Interviewer: Which surface of the target does the binder cover?

Designer: A mostly helical patch on dynein light chain from Oomycota, where hydrophobic side chains lie among polar and charged ones. The binder is a nanobody that uses both its CDR loops and its framework. All structures and binding effects here are computed, and only experiments could confirm them.

Interviewer: We number sequentially along each chain, without an antibody scheme.

The target is: MRGKVSSKTVVYAEDMTEPMLDKVTTLAKDAFQLQITAGKTFSSIADFIRRNMEKEYGRGWNCVVGNSFGAFVTHEIKTYVYFSVTFGVSILLWKT

The starting nanobody, our first template, is: QVQLQESGGGLVQAGGSLRLSCAASGTTFSIDAMGWYRQAPGKEREFVATISDKGNTNYADSVKGRFTISRDNAKNTVYLQMNSLKPEDTAVYYCAVLIYDGGWKIYWGQGTQVTVSS

This is the structural model for those sequences.
């Protein structure tokens, strides 16, 4: 129980199956630090996540990465998540 | 095919030091970023340290001041100097590299065990 709290993913809202949620949060968490260190923009990180979801779950994925934003989107059932992989960085991912 | 070989793991007493190495082979593409992740039993894999091809670094808060990442671009090798080791640093340590090869891809090593006894 004494874990590294700073490495914990925080899910703010979701409509997603548990296996899909686990895959997307793991993908985003693993990729974020390497890409930001390589100087990639938030839009490039969003594209990385989107493309990986397309490979596994089909077309129509959209992703926003940012510090603070408001958003309201229409999404397919069980293809929506709003989460954070590190302090100050939020990710919105959905399929249409 | 890109292959990553970690080395330098082992058993060490608390307060001790270890140096991990990871050599990447099997690519003609430049490696943009290299890094170390770790996974303790029953826990999710977590970020430890990353370094860009230009030397920019990022560290997890839990290791800042104790761990130092470096790389040798001529050898496509990344290192992790781990000082002041604590039992909570016990984990399998994985090397990872970011490469553009028609798309951005992350490649992972097989892992090396680090065990810190108190």
């Amino acid at each position: 129980m004494r874990g590294k709290v700073s490495s914990k993913t925080v899910v703010y809202a979701e409509d997603m199956t548990e296996p899909m949620l686990d895959k997307v949060t793991t993908l985003a968490k693993d990729a974020f630090q390497l890409q930001i260190t390589a100087g990639k923009t938030f839009s490039s990180i969003a594209d990385f996540i989107r493309r990986n979801m397309e490979k596994e779950y089909g077309r129509g994925w959209n992703c926003v990465v940012g510090n603070s934003f408001g958003a309201f989107v229409t999404h397919e059932i069980k293809t929506y998540v709003y989460f954070s992989v590190t302090f100050g960085v939020s990710i919105l991912l959905w399929k249409t | 095919q890109v292959q990553l070989q970690e080395s330098g793991g082992g058993l060490v007493q608390a307060g001790g030091s270890l140096r991990l190495s990871c050599a990447a082979s099997g690519t003609t593409f430049s490696i943009d970023a290299m890094g170390w992740y770790r996974q303790a039993p029953g826990k999710e894999r977590e970020f430890v340290a990353t370094i860009s091809d230009k030397g920019n670094t990022n560290y997890a808060d839990s290791v800042k001041g104790r761990f130092t990442i470096s790389r040798d671009n001529a050898k496509n090798t990344v290192y992790l100097q781990m000082n002041s080791l604590k039992p909570e640093d016990t984990a399998v340590y994985y090397c990872a590299v970011l490469i553009y090869d028609g798309g951005w891809k992350i490649y992972w090593g097989q892992g090396t065990q680090v065990t810190v006894s108190s």

What happens with Thr50→Ser/Leu98→Arg?

Designer: Thr50 in CDR2 rests against the target's Gln33, Leu34 and Thr37, hydrogen bonding to Thr37, while Leu98 in CDR3 meets its Leu34 and Gln35. Predicted affinity decreases sharply, and no reliable binding arrangement emerges. Losing a methyl group or putting a charge beside the target's Leu34 could each be responsible.

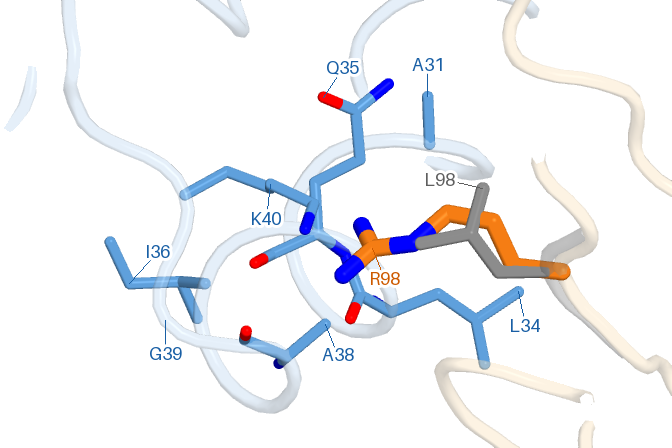
Leu98→Arg is overlaid on the template's pose near target Leu34, Gln35 and Lys40, with the old side chain gray, the new one orange and target residues blue. In every panel, a dashed line is a polar contact in that particular model; only those that persist from model to model count as bonds in the text.

Interviewer: And Leu98→Pro alone?

Designer: This replaces the same contact with the target's Leu34 and Gln35. It is predicted to be strongly deleterious, leaving the complex uncertain. Proline lacks leucine's reach and restricts the backbone, so both packing and CDR3 shape may suffer.

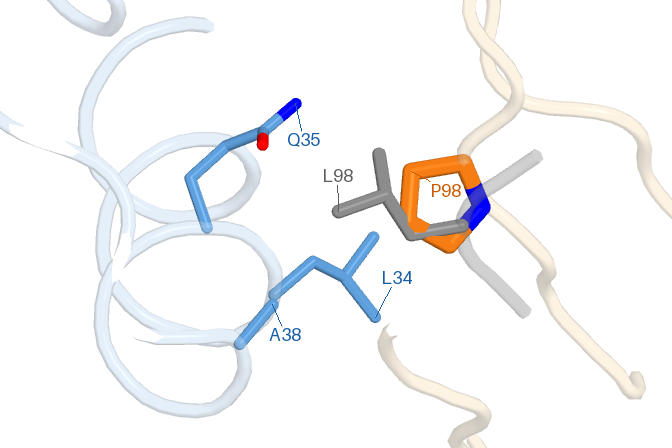
Leu98→Pro is shown with target Leu34, Gln35 and Ala38.

Interviewer: What about Ala96→Met?

Designer: Ala96, at the base of CDR3, only grazes the target's Leu34. The modelled interaction gets much weaker, with no dependable placement of the binder. A light contact need not mean spare room, and methionine probably crowds this spot.

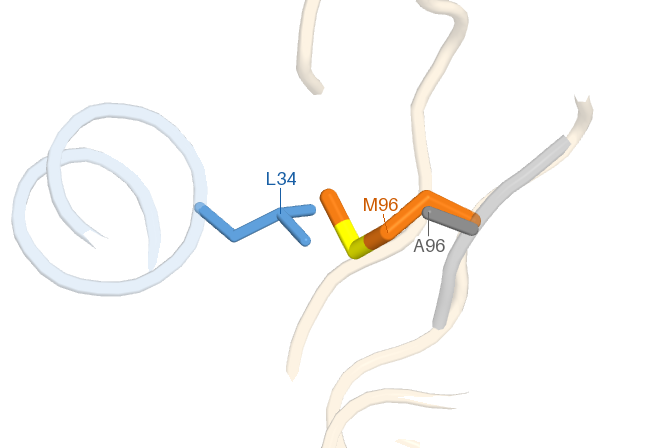
Ala96→Met is overlaid on the template's pose beside target Leu34.

Interviewer: How does Ile51→Leu/Trp104→Val fare?

Designer: Ile51 in CDR2 brushes the target's Thr37, and Trp104 in CDR3 lies against its Lys40 and Phe48. The pair is predicted to be neutral, so the template stays. Leu51 remains marginal, while Val104 keeps Phe48 and trades Lys40 for Gln35. The large ring seems dispensable, unless the two substitutions offset each other.

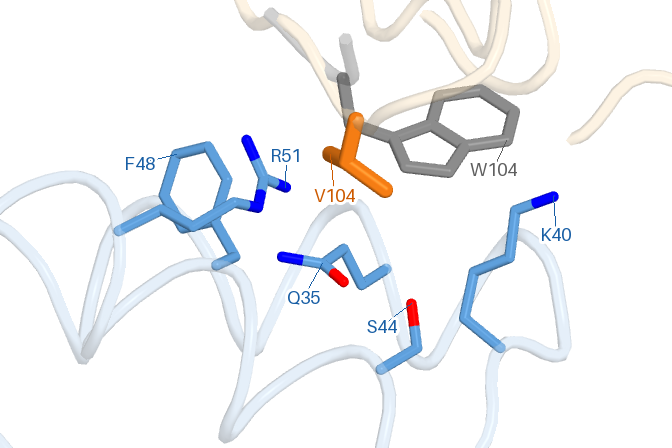
Trp104→Val is shown with target Gln35, Lys40 and Phe48.

Interviewer: What does Gly35→Asp do?

Designer: The binder's Gly35, in CDR1, has only a faint contact with the target's Leu34. Predicted affinity is far lower, and the binder finds no convincing position. Aspartate likely forces both bulk and charge against a hydrophobic side chain.

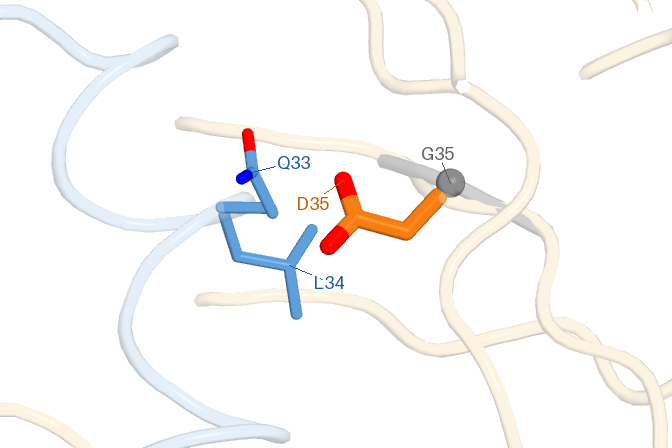
Gly35→Asp is overlaid on the template's pose near target Gln33 and Leu34.

Interviewer: And Ile106→Tyr?

Designer: Ile106 in CDR3 sits against a hydrophobic cluster, the target's Ala31, Leu34 and Phe48. The substitution is computed to be unfavorable. Tyrosine keeps Leu34 and Phe48 and reaches Leu27, but loses Ala31. A compact branched side chain may fit better than a flat ring with a polar tip.

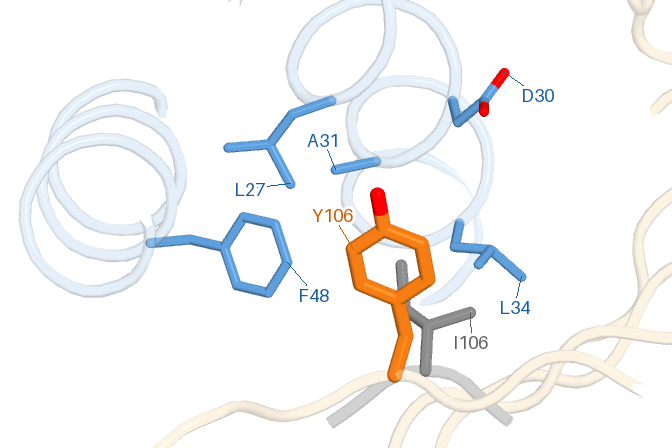
Ile106→Tyr is shown with target Leu27, Ala31, Leu34 and Phe48.

Interviewer: What comes of Met34→Val/Gly35→Pro?

Designer: Both CDR1 residues lie at the edge of contact with the target's Leu34. Predicted affinity decreases steeply, without a trustworthy model of the complex. Proline could distort the strand, and valine could disturb the nanobody's core, where this methionine usually points. Their effects cannot be separated here.

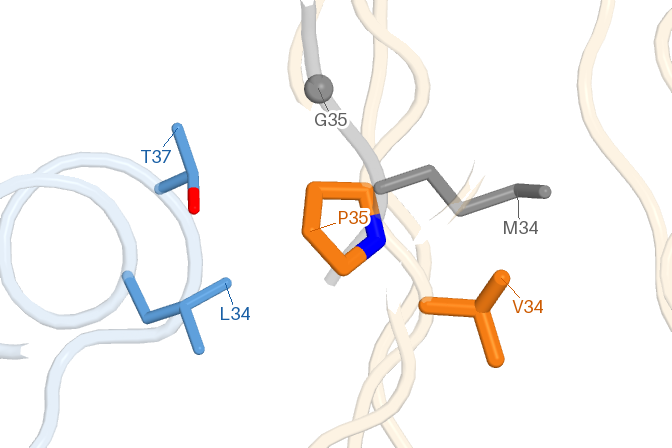
Met34→Val/Gly35→Pro is shown with target Leu34 and Thr37.

Interviewer: How about Trp104→Gln?

Designer: Again this removes the ring lying against the target's Lys40 and Phe48. Predicted affinity increases, and this mutant becomes the template. Gln104 only skims the target's Gln35, Lys40 and Phe48, while the binder's Glu44 gains contact with the target's Ser6. Those contacts hardly explain the gain, though a flexible polar side chain may suit this partly polar site.

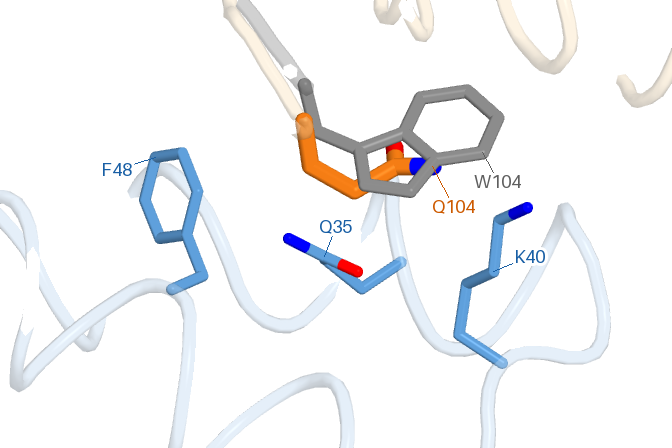
Trp104→Gln is shown with target Gln35, Lys40 and Phe48.

Interviewer: What is the effect of Ile106→Glu?

Designer: It replaces the isoleucine covering the target's Ala31, Leu34 and Phe48. The result is computed to be highly unfavorable, with no well-defined complex. Burying a carboxylate among nonpolar groups is probably costly. Together with the tyrosine result, this suggests the site wants an aliphatic side chain.

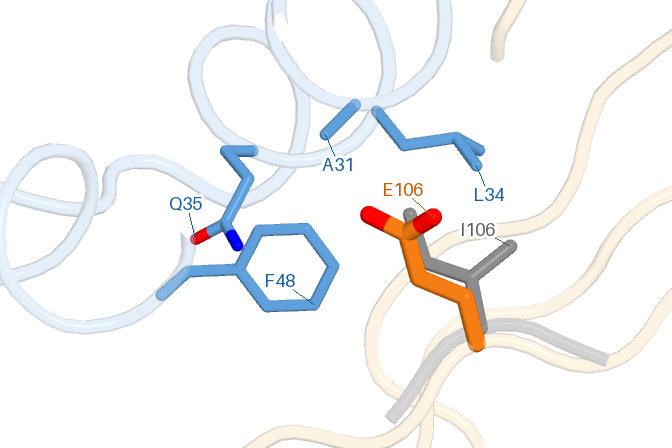
Ile106→Glu is overlaid on the template's pose near target Ala31, Leu34 and Phe48.

Interviewer: And Asn58→Tyr?

Designer: Asn58 in CDR2 hydrogen bonds to the target's Thr37. Predicted affinity is essentially unchanged, and the template is kept. Tyr58 leans on Thr37 instead, as does the binder's Ala33. The binder's Thr50 gains a hydrogen bond to the target's Gln33 but loses its packing against Gln33 and Leu34. The gains and losses appear to cancel.

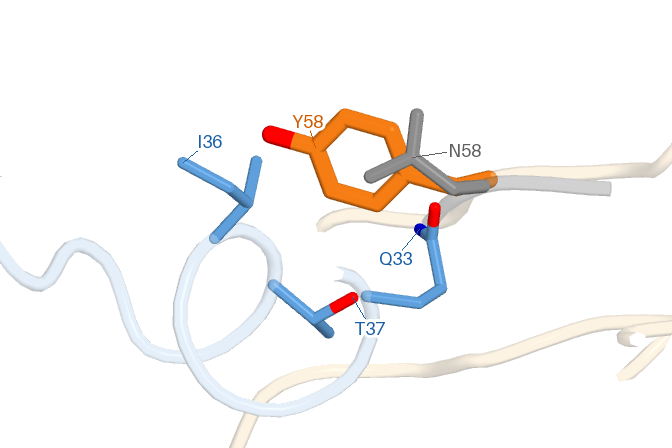
Asn58→Tyr is shown with target Gln33, Ile36 and Thr37.

Interviewer: What happens with Asp32→Glu/Asn56→Leu?

Designer: Asp32 in CDR1 lies against the target's Lys40 and forms a salt bridge with it, while Asn56 in CDR2 grazes the target's Thr37. The modelled interaction gets stronger, so both substitutions enter the template. Glu32 keeps the bridge, Leu56 stays peripheral, and the binder's Gln104 settles against the target's Phe48. This mutant alone cannot tell us which substitution helps.

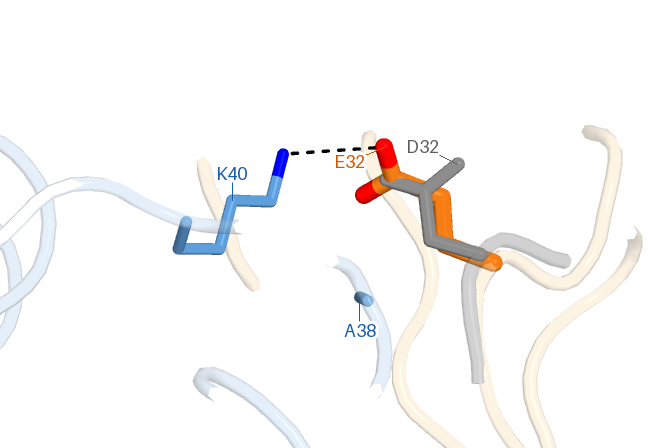
Asp32→Glu is shown with target Ala38 and Lys40.

Interviewer: What if we go back with Glu32→Asp, keeping Leu56?

Designer: That shortens the side chain bridging to the target's Lys40. Predicted affinity is lower, so Glu32 stays. Aspartate still makes the salt bridge, so glutamate's extra methylene may simply allow a better geometry. In this background, the length of the acid matters.

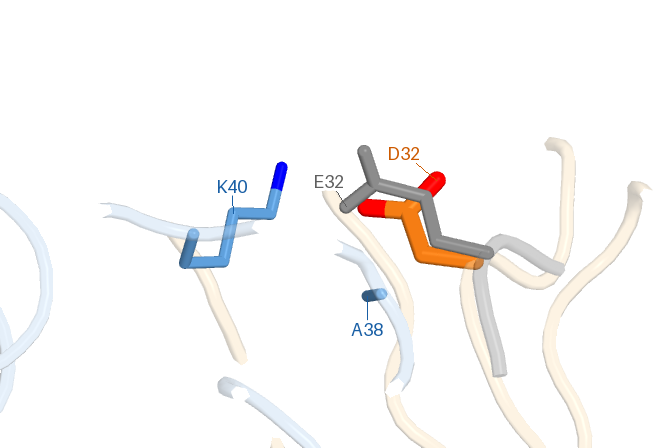
Glu32→Asp is shown with target Ala38 and Lys40.

Interviewer: And Leu56→Ile?

Designer: Leu56 makes only glancing contact with the target's Thr37. The swap is predicted to be deleterious. Isoleucine touches Thr37 just as lightly, so the contacts offer no explanation. Branching closer to the backbone might suit CDR2 less well.

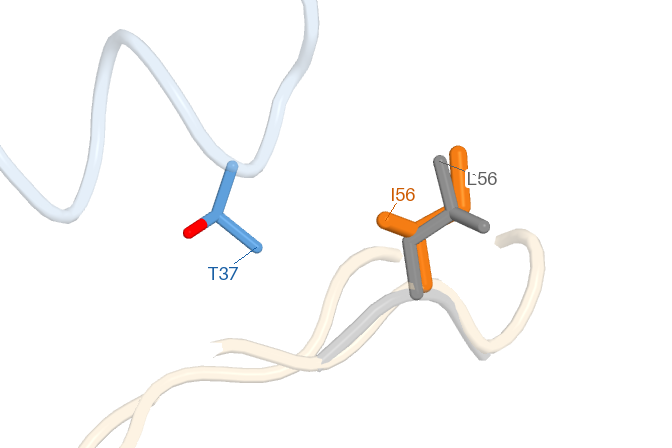
Leu56→Ile is shown beside target Thr37.

Interviewer: How does Tyr100→Asp do?

Designer: Tyr100 in CDR3 scarcely reaches the target's Lys40. The substitution is predicted to be beneficial and joins the template. Asp100 forms a salt bridge with Lys40, which Glu32 also engages. The binder's Ala33 gains contact with the target's Ala38, and its Leu98 with Lys40. Replacing a loosely engaged ring with a complementary charge plausibly draws the loops closer.

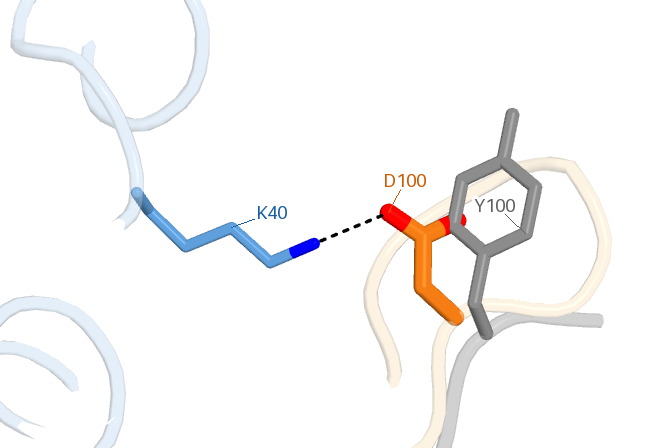
Tyr100→Asp is shown beside target Lys40.

Interviewer: What about Gln104→Phe?

Designer: In this template, Gln104 hydrogen bonds to the target's Gln35 and to both the side chain and backbone of Ser44, while resting against Lys40 and Phe48. The modelled interaction gets far weaker. Phe104 retains only Lys40. The binder's Ala33 and Leu98 lose their recent gains, and its Arg45 loses a backbone hydrogen bond to the target's Lys29, although its Glu44 gains a salt bridge there. The ring cannot replace the amide's hydrogen bonds, which probably explains much of the loss.

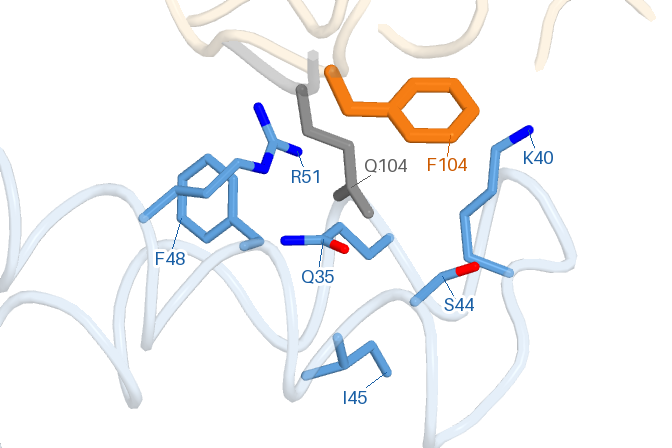
Gln104→Phe is shown with target Gln35, Lys40, Ser44 and Phe48.

Interviewer: And Ala33→Met?

Designer: The binder's Ala33, in CDR1, nestles against the target's Leu34 and Ala38. Predicted affinity decreases greatly, and the binder's position becomes uncertain. The methyl group probably fills the available space, so a longer side chain would hold the surfaces apart.

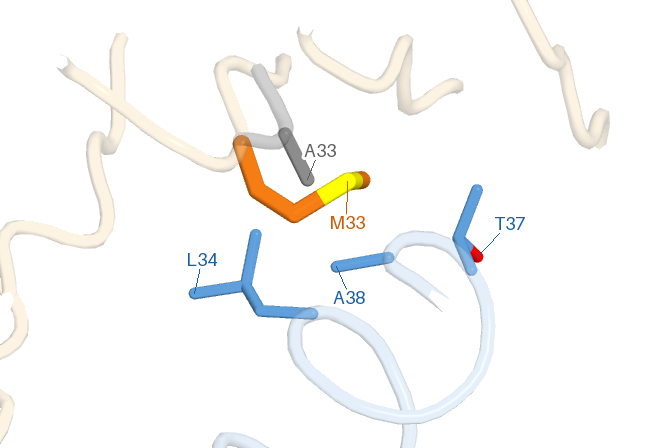
Ala33→Met is shown with target Leu34, Thr37 and Ala38.

Interviewer: What does Ser52→Gln/Leu98→Phe do?

Designer: Ser52 in CDR2 sits against the target's Thr37, and Leu98 now contacts its Leu34, Gln35 and Lys40. The pair is computed to be very unfavorable, with no credible binding arrangement. Both substitutions add bulk at close contacts, so either could cause crowding.

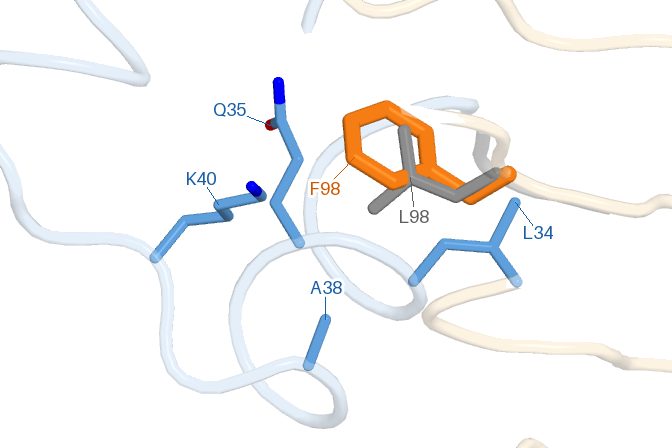
Leu98→Phe is overlaid on the template's pose near target Leu34, Gln35, Ala38 and Lys40.

Interviewer: Which design comes out best overall?

Designer: The one carrying Asp32→Glu/Asn56→Leu/Tyr100→Asp/Trp104→Gln. Its predicted affinity is far higher than that of the starting nanobody, and its interface is modelled with confidence.

Its sequence is: QVQLQESGGGLVQAGGSLRLSCAASGTTFSIEAMGWYRQAPGKEREFVATISDKGLTNYADSVKGRFTISRDNAKNTVYLQMNSLKPEDTAVYYCAVLIDDGGQKIYWGQGTQVTVSS

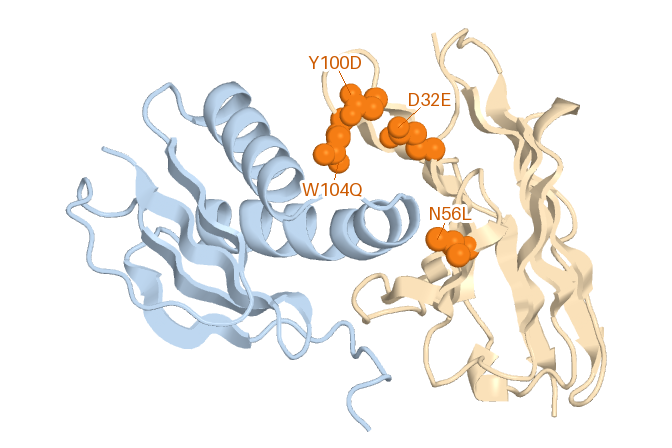
The whole final complex is shown with the target pale blue, the binder pale orange and the side chains that differ from the start as orange spheres.

Interviewer: So what does this target want from a binder?

Designer: The predictions favor a close hydrophobic fit around the target's Leu34, with matching polar groups nearby. On the binder, that means aliphatic Leu98 and Ile106, the latter also covering the target's Ala31 and Phe48, and small residues at Ala33, Gly35 and Ala96.

They favor acids facing the target's Lys40, with glutamate at binder position 32 and aspartate at 100. At 104 they favor glutamine, whose amide can pair with the target's Gln35 and Ser44. Leucine is preferred to isoleucine at 56, for unclear reasons.

The binder's Thr50, Ser52 and Asn58 surround the target's Thr37, and position 58 also accepts tyrosine. In the framework, Tyr37, Arg45 and Trp108 hold the target's Asp30, and Phe47 meets its Gln33. The backbone of the binder's Gly102 bonds to the target's Arg51. These framework and backbone contacts are present in the model, though untested by substitution.

The predictions argue against added bulk or charge around the target's Leu34, against proline at binder position 98, and against aromatic rings at 104 or 106.